Student: A tyrosine on a strand of this Escherichia coli PapD-family chaperone meets both CDR1 and CDR3 of the starting nanobody.

The target is: MTFIKGLPLMLLTISLGCNAAVQPDRTRIVFNANDKATSLRIENQSDKLPYLAYSWIENEKGEKSDALLVALPPIQRLEPKATSQVRVVKQASTTQLPGDRETLFFYNMREIPPAPDKSSDHAILQVAIQSRIKLFWRPAALRKKAGEKVELQLQVSQQGNQLTLKILPRII

The nanobody starts as: QVQLVESGGGLVQPRGSLRLSCAASGFTFRIDIMSWYRQAPGKEREMVSTINKSGSYINYSDSVKGRFTISRDNAKNTVYLHMNSLKPEDTAVYYCNAISPLTFPWGQGTQVTVSS

This is the structural model for those sequences.
Amino acid sequence: MTFIKGLPLMLLTISLGCNAAVQPDRTRIVFNANDKATSLRIENQSDKLPYLAYSWIENEKGEKSDALLVALPPIQRLEPKATSQVRVVKQASTTQLPGDRETLFFYNMREIPPAPDKSSDHAILQVAIQSRIKLFWRPAALRKKAGEKVELQLQVSQQGNQLTLKILPRII
Amino acid sequence: QVQLVESGGGLVQPRGSLRLSCAASGFTFRIDIMSWYRQAPGKEREMVSTINKSGSYINYSDSVKGRFTISRDNAKNTVYLHMNSLKPEDTAVYYCNAISPLTFPWGQGTQVTVSS
Repeated sequence: MTFIKGLPLMLLTISLGCNAAVQPDRTRIVFNANDKATSLRIENQSDKLPYLAYSWIENEKGEKSDALLVALPPIQRLEPKATSQVRVVKQASTTQLPGDRETLFFYNMREIPPAPDKSSDHAILQVAIQSRIKLFWRPAALRKKAGEKVELQLQVSQQGNQLTLKILPRII
Repeated sequence: QVQLVESGGGLVQPRGSLRLSCAASGFTFRIDIMSWYRQAPGKEREMVSTINKSGSYINYSDSVKGRFTISRDNAKNTVYLHMNSLKPEDTAVYYCNAISPLTFPWGQGTQVTVSS
């Protein structure tokens, strides 16, 4: 009879309530190709500290690039509890993107805390969190308007005893 | 791990010019944004100018636009601030800042004093 001296380390299952101080207002972004820009809100959730917000775009390969989409401003200060906007602006080269499917980008935002006050003589832990959000480039042919239904087009063909159904996206 | 050293500050007459330099050393290969800030006595530190790595984004505060020019030499990991038409209200400590994925270093500052 072997008793494991497993004192429960389970008291260390601390609930993970750690949130970024600066947070975007959404978890994905859609850029409709006919628009010149899209925007999102960012908010400093801290009631005490100002933060800088550093924004950039990654292409489909995960590389930082402003060749197609650019986040503006790339750096901005947010006072405690302040809300601001970031605009994603398209470049002329986006005309090279496919018209028949979405293209994946990423919007990134890194919060930058203020420097610690040097008059403090105790240990200070600062946490800086990066948000990485999928950013979908949506060609005009795939765009949905408010209140508009997207109807699937069915293509039916028959060869012998076989009936084939193809589902095609409707171009709007 | 990244160190920034400002230089080029000094005492100058109104309408004079100065060129500030900020040299980055250490782990510099990921530095993207470099900026100049300034802090006058009794005021908050304020952004003066910002430049990204490619030079495709450059910004100036309204108070310096048209008088100051930021430039960058990536081979030397150095950012410059050419300050022209200096005014007494430009008197401040000027700080360099860099932004990389891992660090947000500040320089020690360089004093610019414009006599009245």

How do they fit together?

Tutor: All structures and outcomes here are computed predictions, not laboratory measurements. Numbering runs sequentially along each chain, not by an antibody scheme. That tyrosine is target Y54. Binder D32 hydrogen-bonds to it and forms a salt bridge with target K64, while binder I33 and I99 rest against it. Binder T50, Y57 and F104 cover nonpolar target residues, including P74, I75 and I112.

Student: What is expected of the first trial, I33L with L102S?

Tutor: Binding is likely improved over the start, so this becomes the incumbent. In CDR1, L33 keeps target Y54 and P74 and also reaches I75. In CDR3, position 102 only grazes target R110 either way. The pose shifts, and binder P101 meets target W56. Leucine may fit better, but the changes aren't separated.

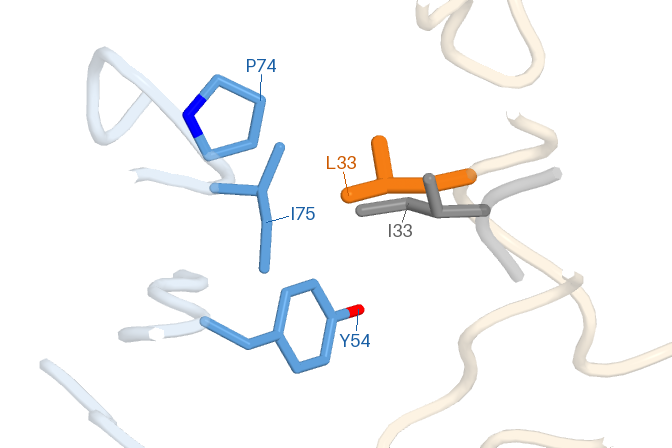
I33L beside target Y54, P74 and I75, with the old side chain gray, the new orange and target residues blue. Each close-up shows one of several predicted models, with close polar atoms joined by dashes; a bond that most other predictions lack is treated as absent in the text.

Student: Is binding worse or better with S54K?

Tutor: Far worse, by prediction. This CDR2 serine only brushes target D66, whereas lysine forms a salt bridge with it. Meanwhile binder Y57 loses target P73, so the new charge pair may come at the expense of nonpolar packing.

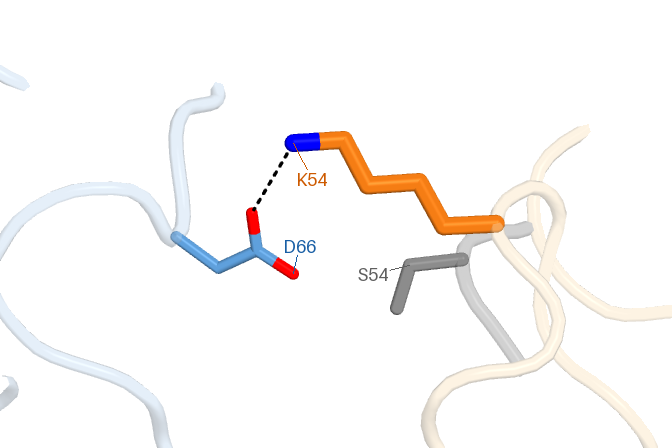
S54K beside target D66.

Student: Does S100R undermine what the incumbent does well?

Tutor: Yes, it is predicted to undermine it severely. In CDR3, the serine skims target Y54. With arginine, the backbone hydrogen-bonds to target R110, and binder N52 and S56 bond to target D66. But binder Y57 loses target P73, and binder P101 loses target W56. The added bonds apparently don't compensate.

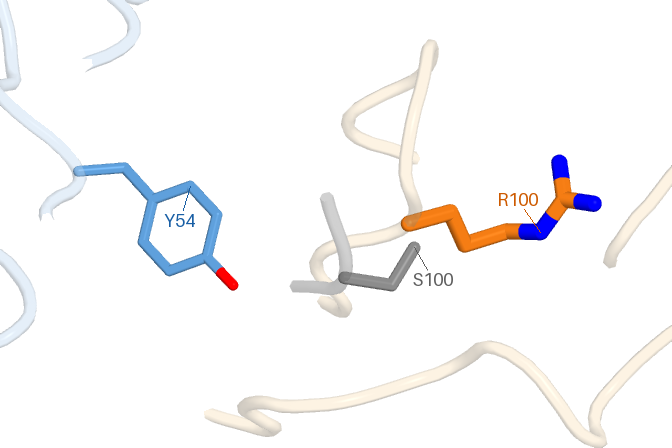
S100R beside target Y54.

Student: How should Y57W compare with the incumbent?

Tutor: It likely binds better, and it is carried forward. In CDR2, tyrosine lies against target P73 and P74. Tryptophan keeps both and adds I75, its larger ring plausibly covering more of this nonpolar stretch.

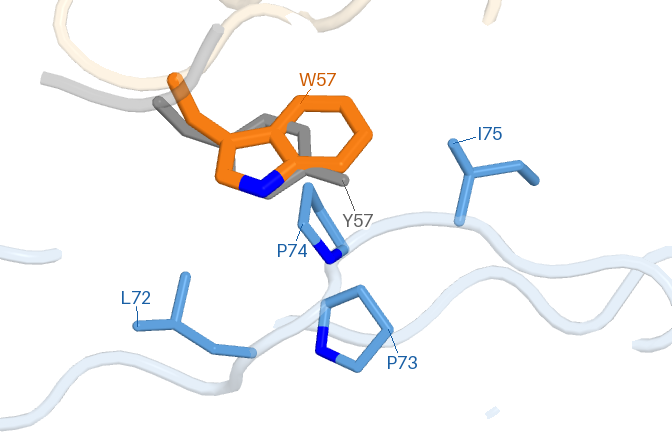
Y57W with target L72, P73, P74 and I75.

Student: Is D32W with P101W worse or better?

Tutor: Much worse in the prediction, with no reliable pose. The changes remove the aspartate that engages target Y54 and K64 and the proline resting on target W56. Either bulky replacement could be responsible.

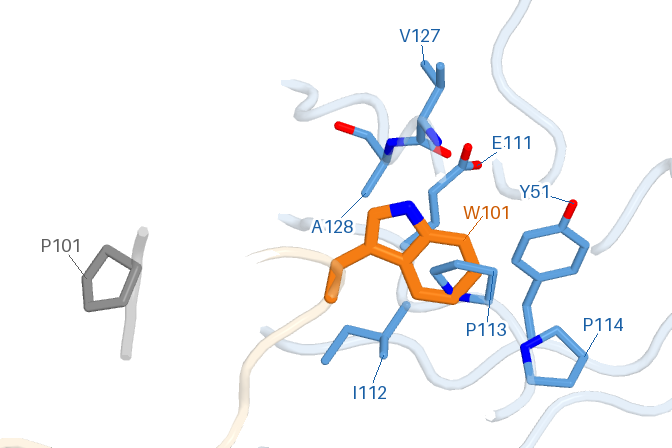
P101W laid onto the earlier design's pose, near target residues including Y51, I112 and P113.

Student: Does F104D undercut the incumbent?

Tutor: Yes, predicted binding falls sharply. In CDR3, phenylalanine lies against target R110 and I112. Aspartate instead hydrogen-bonds to target Y54 and pairs with K64, in a different pose. Those are binder D32's partners in the incumbent, so a second acid may encourage a poorer arrangement.

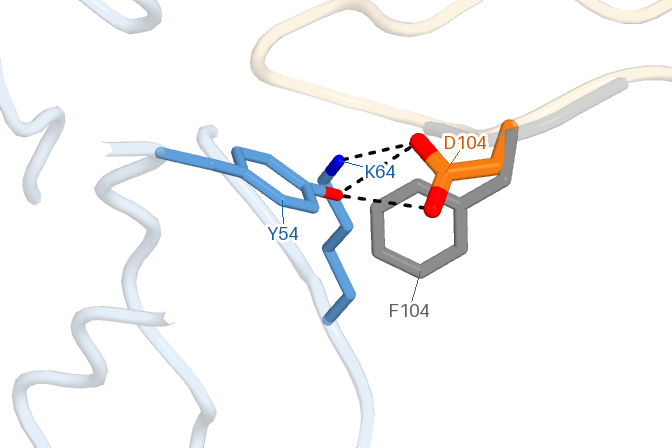
F104D near target Y54 and K64, with the old binder laid onto the new pose.

Student: What is the expected outcome of D32S?

Tutor: Binding is likely greatly impaired, and the pose is uncertain. Serine is shorter and neutral, so it cannot keep the salt bridge to target K64 and may not reach Y54.

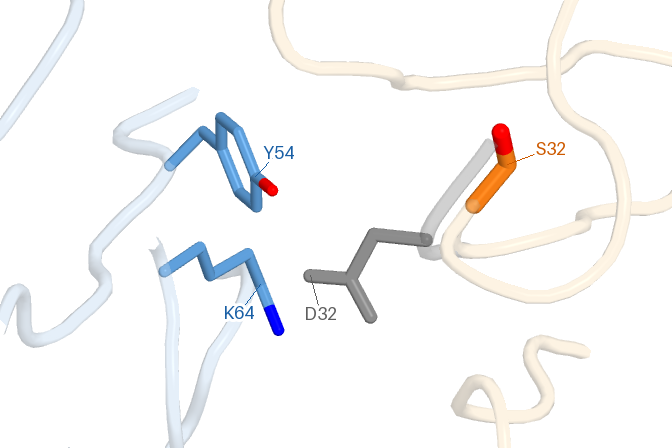
D32S laid onto the earlier design's pose, beside target Y54 and K64.

Student: Is binding worse or better with L33I and T50V?

Tutor: It is predicted to be far worse, with no dependable placement. In the incumbent, L33 touches target Y54, P74 and I75, while T50 in CDR2 only grazes I75. Restoring isoleucine moves a side-chain branch, and valine removes a hydroxyl, but neither effect is isolated.

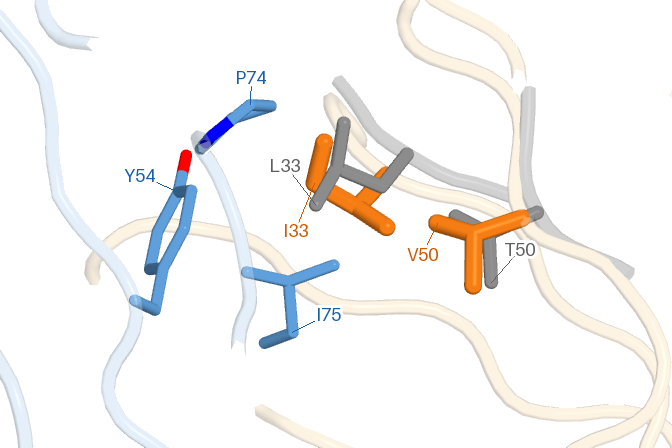
L33I and T50V with target Y54, P74 and I75.

Student: Do D32S and F104D together undermine the incumbent?

Tutor: Yes, heavily, according to the prediction. In a changed pose, binder D104 engages target Y54 and K64 instead of R110 and I112, while S32 has no consistent partner. Each change also fares badly alone, and an acid at 104 apparently cannot substitute for one at 32.

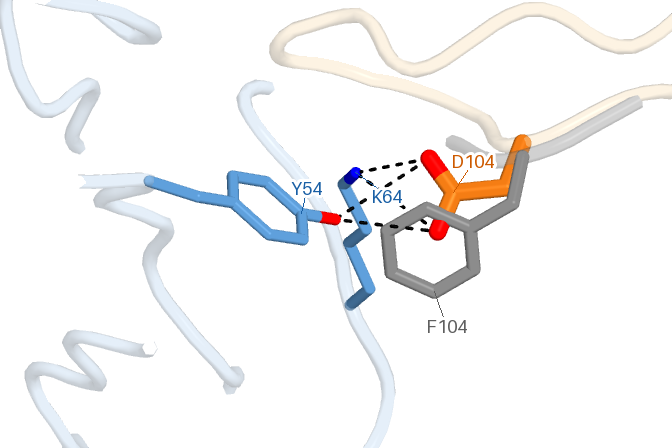
F104D beside target Y54 and K64, with the old binder overlaid on the new pose.

Student: What is the forecast for L33F?

Tutor: Binding is likely much weaker than the incumbent's. No trustworthy pose emerges, but a rigid ring may be too large for leucine's place among target Y54, P74 and I75.

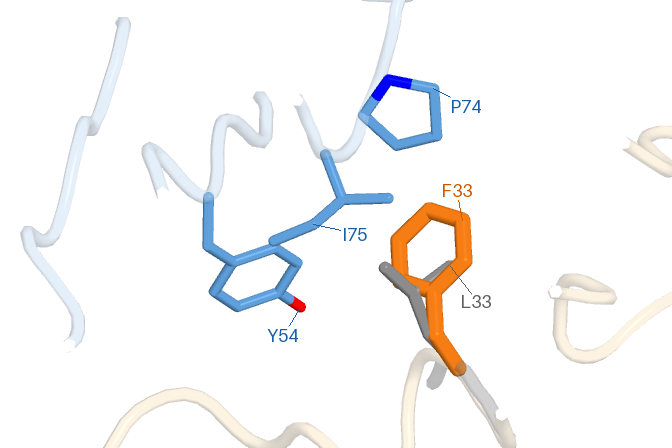
L33F laid onto the earlier design's pose, among target Y54, P74 and I75.

Student: Is L33R worse or better?

Tutor: Far worse as modelled, again without a settled pose. Arginine would bring length and charge to the largely nonpolar patch that leucine covers, probably a poor match.

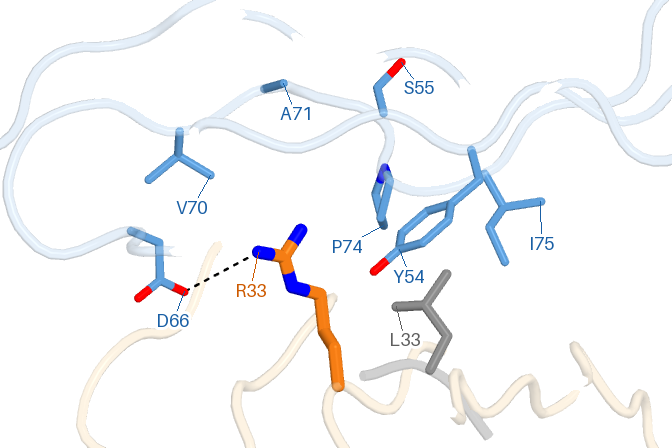
L33R with target residues including Y54, D66, P74 and I75.

Student: Does F104N undermine what the incumbent does well?

Tutor: No, it is predicted to build on it, and it becomes the incumbent. Asparagine trades the ring's packing against target R110 and I112 for a hydrogen bond to R110. Binder S100 and T103 also gain backbone hydrogen bonds to that arginine. A neutral amide may let CDR3 settle there without the rearrangement that accompanies aspartate.

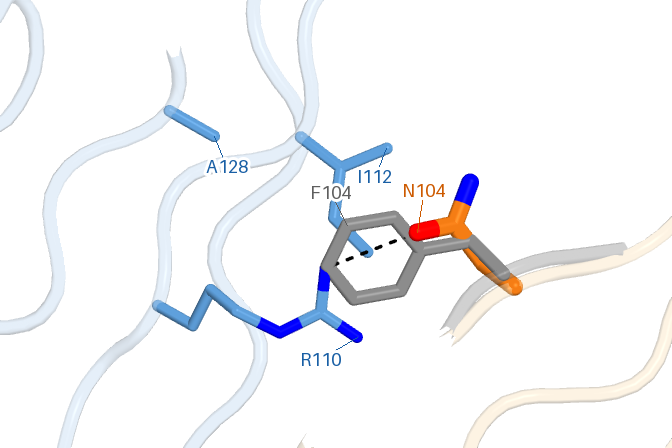
F104N with target R110, I112 and A128.

Student: How is S100L expected to fare?

Tutor: Likely far below the incumbent. The backbone bond to target R110 survives, so the contacts don't explain the drop. Since arginine also does badly here, the position may need a small residue.

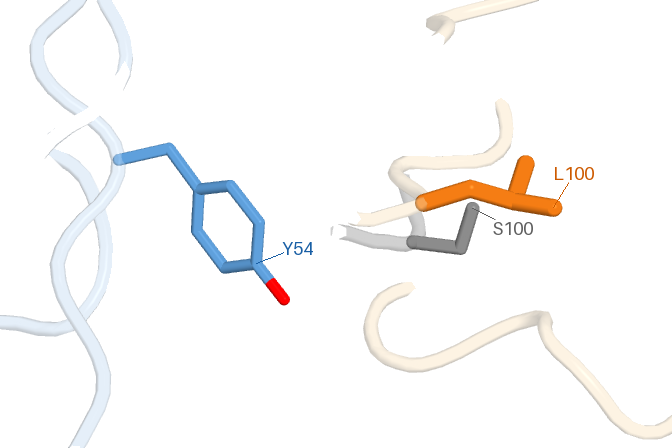
S100L beside target Y54.

Student: Is binding worse or better with L33F and N104Q?

Tutor: Much worse, by prediction, and the placement is unclear. The changes replace the leucine against target Y54, P74 and I75 and lengthen the amide that bonds to target R110. L33F is damaging alone, so this says little about glutamine.

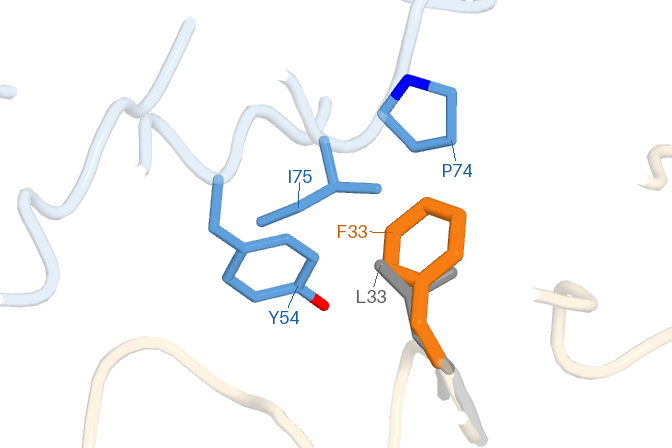
L33F overlaid on the earlier design's pose, with target Y54, P74 and I75.

Student: Does P101S undercut the incumbent?

Tutor: Yes, expected binding drops steeply. Serine keeps the backbone bond to target R110 but loses proline's contact with W56. Binder I99 also leaves target I75, and binder T103 loses its bond to R110. Proline's ring probably both packs and holds CDR3 in shape.

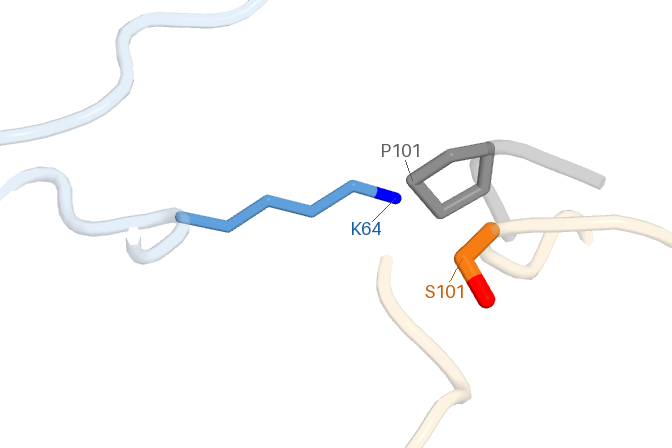
P101S near target K64, with the old binder laid onto the new pose.

Student: What is expected of L33Y with P101F?

Tutor: Binding is likely severely impaired, with no reliable pose. Aromatic rings may crowd both leucine's place by target Y54 and proline's by target W56, though the blame cannot be divided.

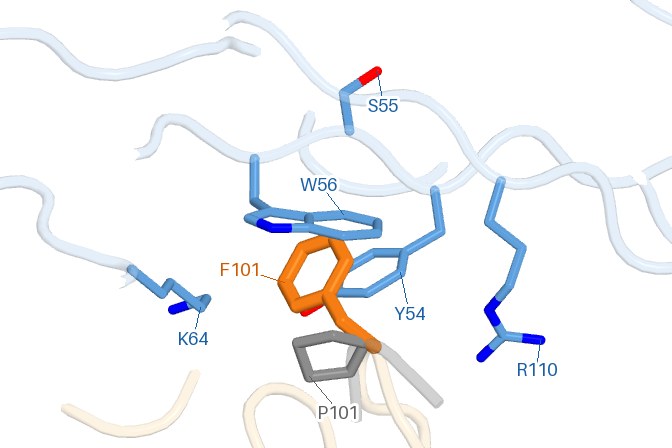
P101F laid onto the earlier design's pose, near target residues including Y54, W56 and R110.

Student: Which design comes out best?

Tutor: The one carrying I33L, Y57W, L102S and F104N. It is predicted to bind far better than the start, with a confidently modelled interface.

Its sequence is: QVQLVESGGGLVQPRGSLRLSCAASGFTFRIDLMSWYRQAPGKEREMVSTINKSGSWINYSDSVKGRFTISRDNAKNTVYLHMNSLKPEDTAVYYCNAISPSTNPWGQGTQVTVSS

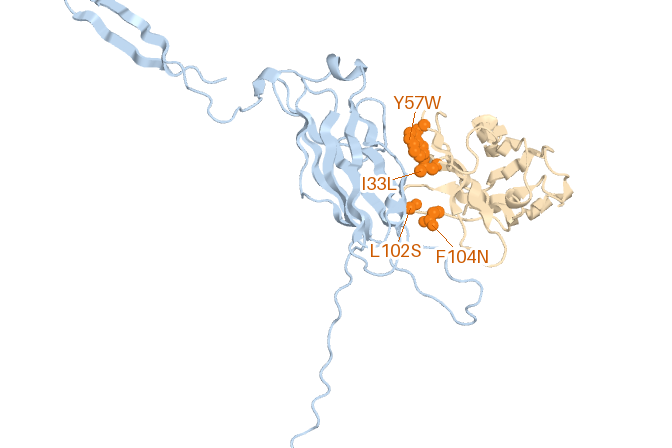
The whole final complex, with the target pale blue, the binder pale orange and side chains that differ from the start as orange spheres.

Student: So what does this target want from a binder?

Tutor: The predictions favor well-fitted nonpolar cover over target Y54 and P73 to I75, from leucine at binder position 33 and tryptophan at 57. Beside that patch, they favor aspartate at 32 for target Y54 and K64. In CDR3, they favor a small serine at 100, proline at 101 against target W56, and neutral asparagine at 104, which joins the loop's backbone in bonding to target R110. Binder I99 adds packing and framework E44 pairs with target R77, though neither is varied.

The predictions argue against phenylalanine or arginine at 33, bulk at 100, lysine at 54, an acid at 104, and losing D32 or P101. Here, a new salt bridge does not make up for disturbed packing or a displaced pose.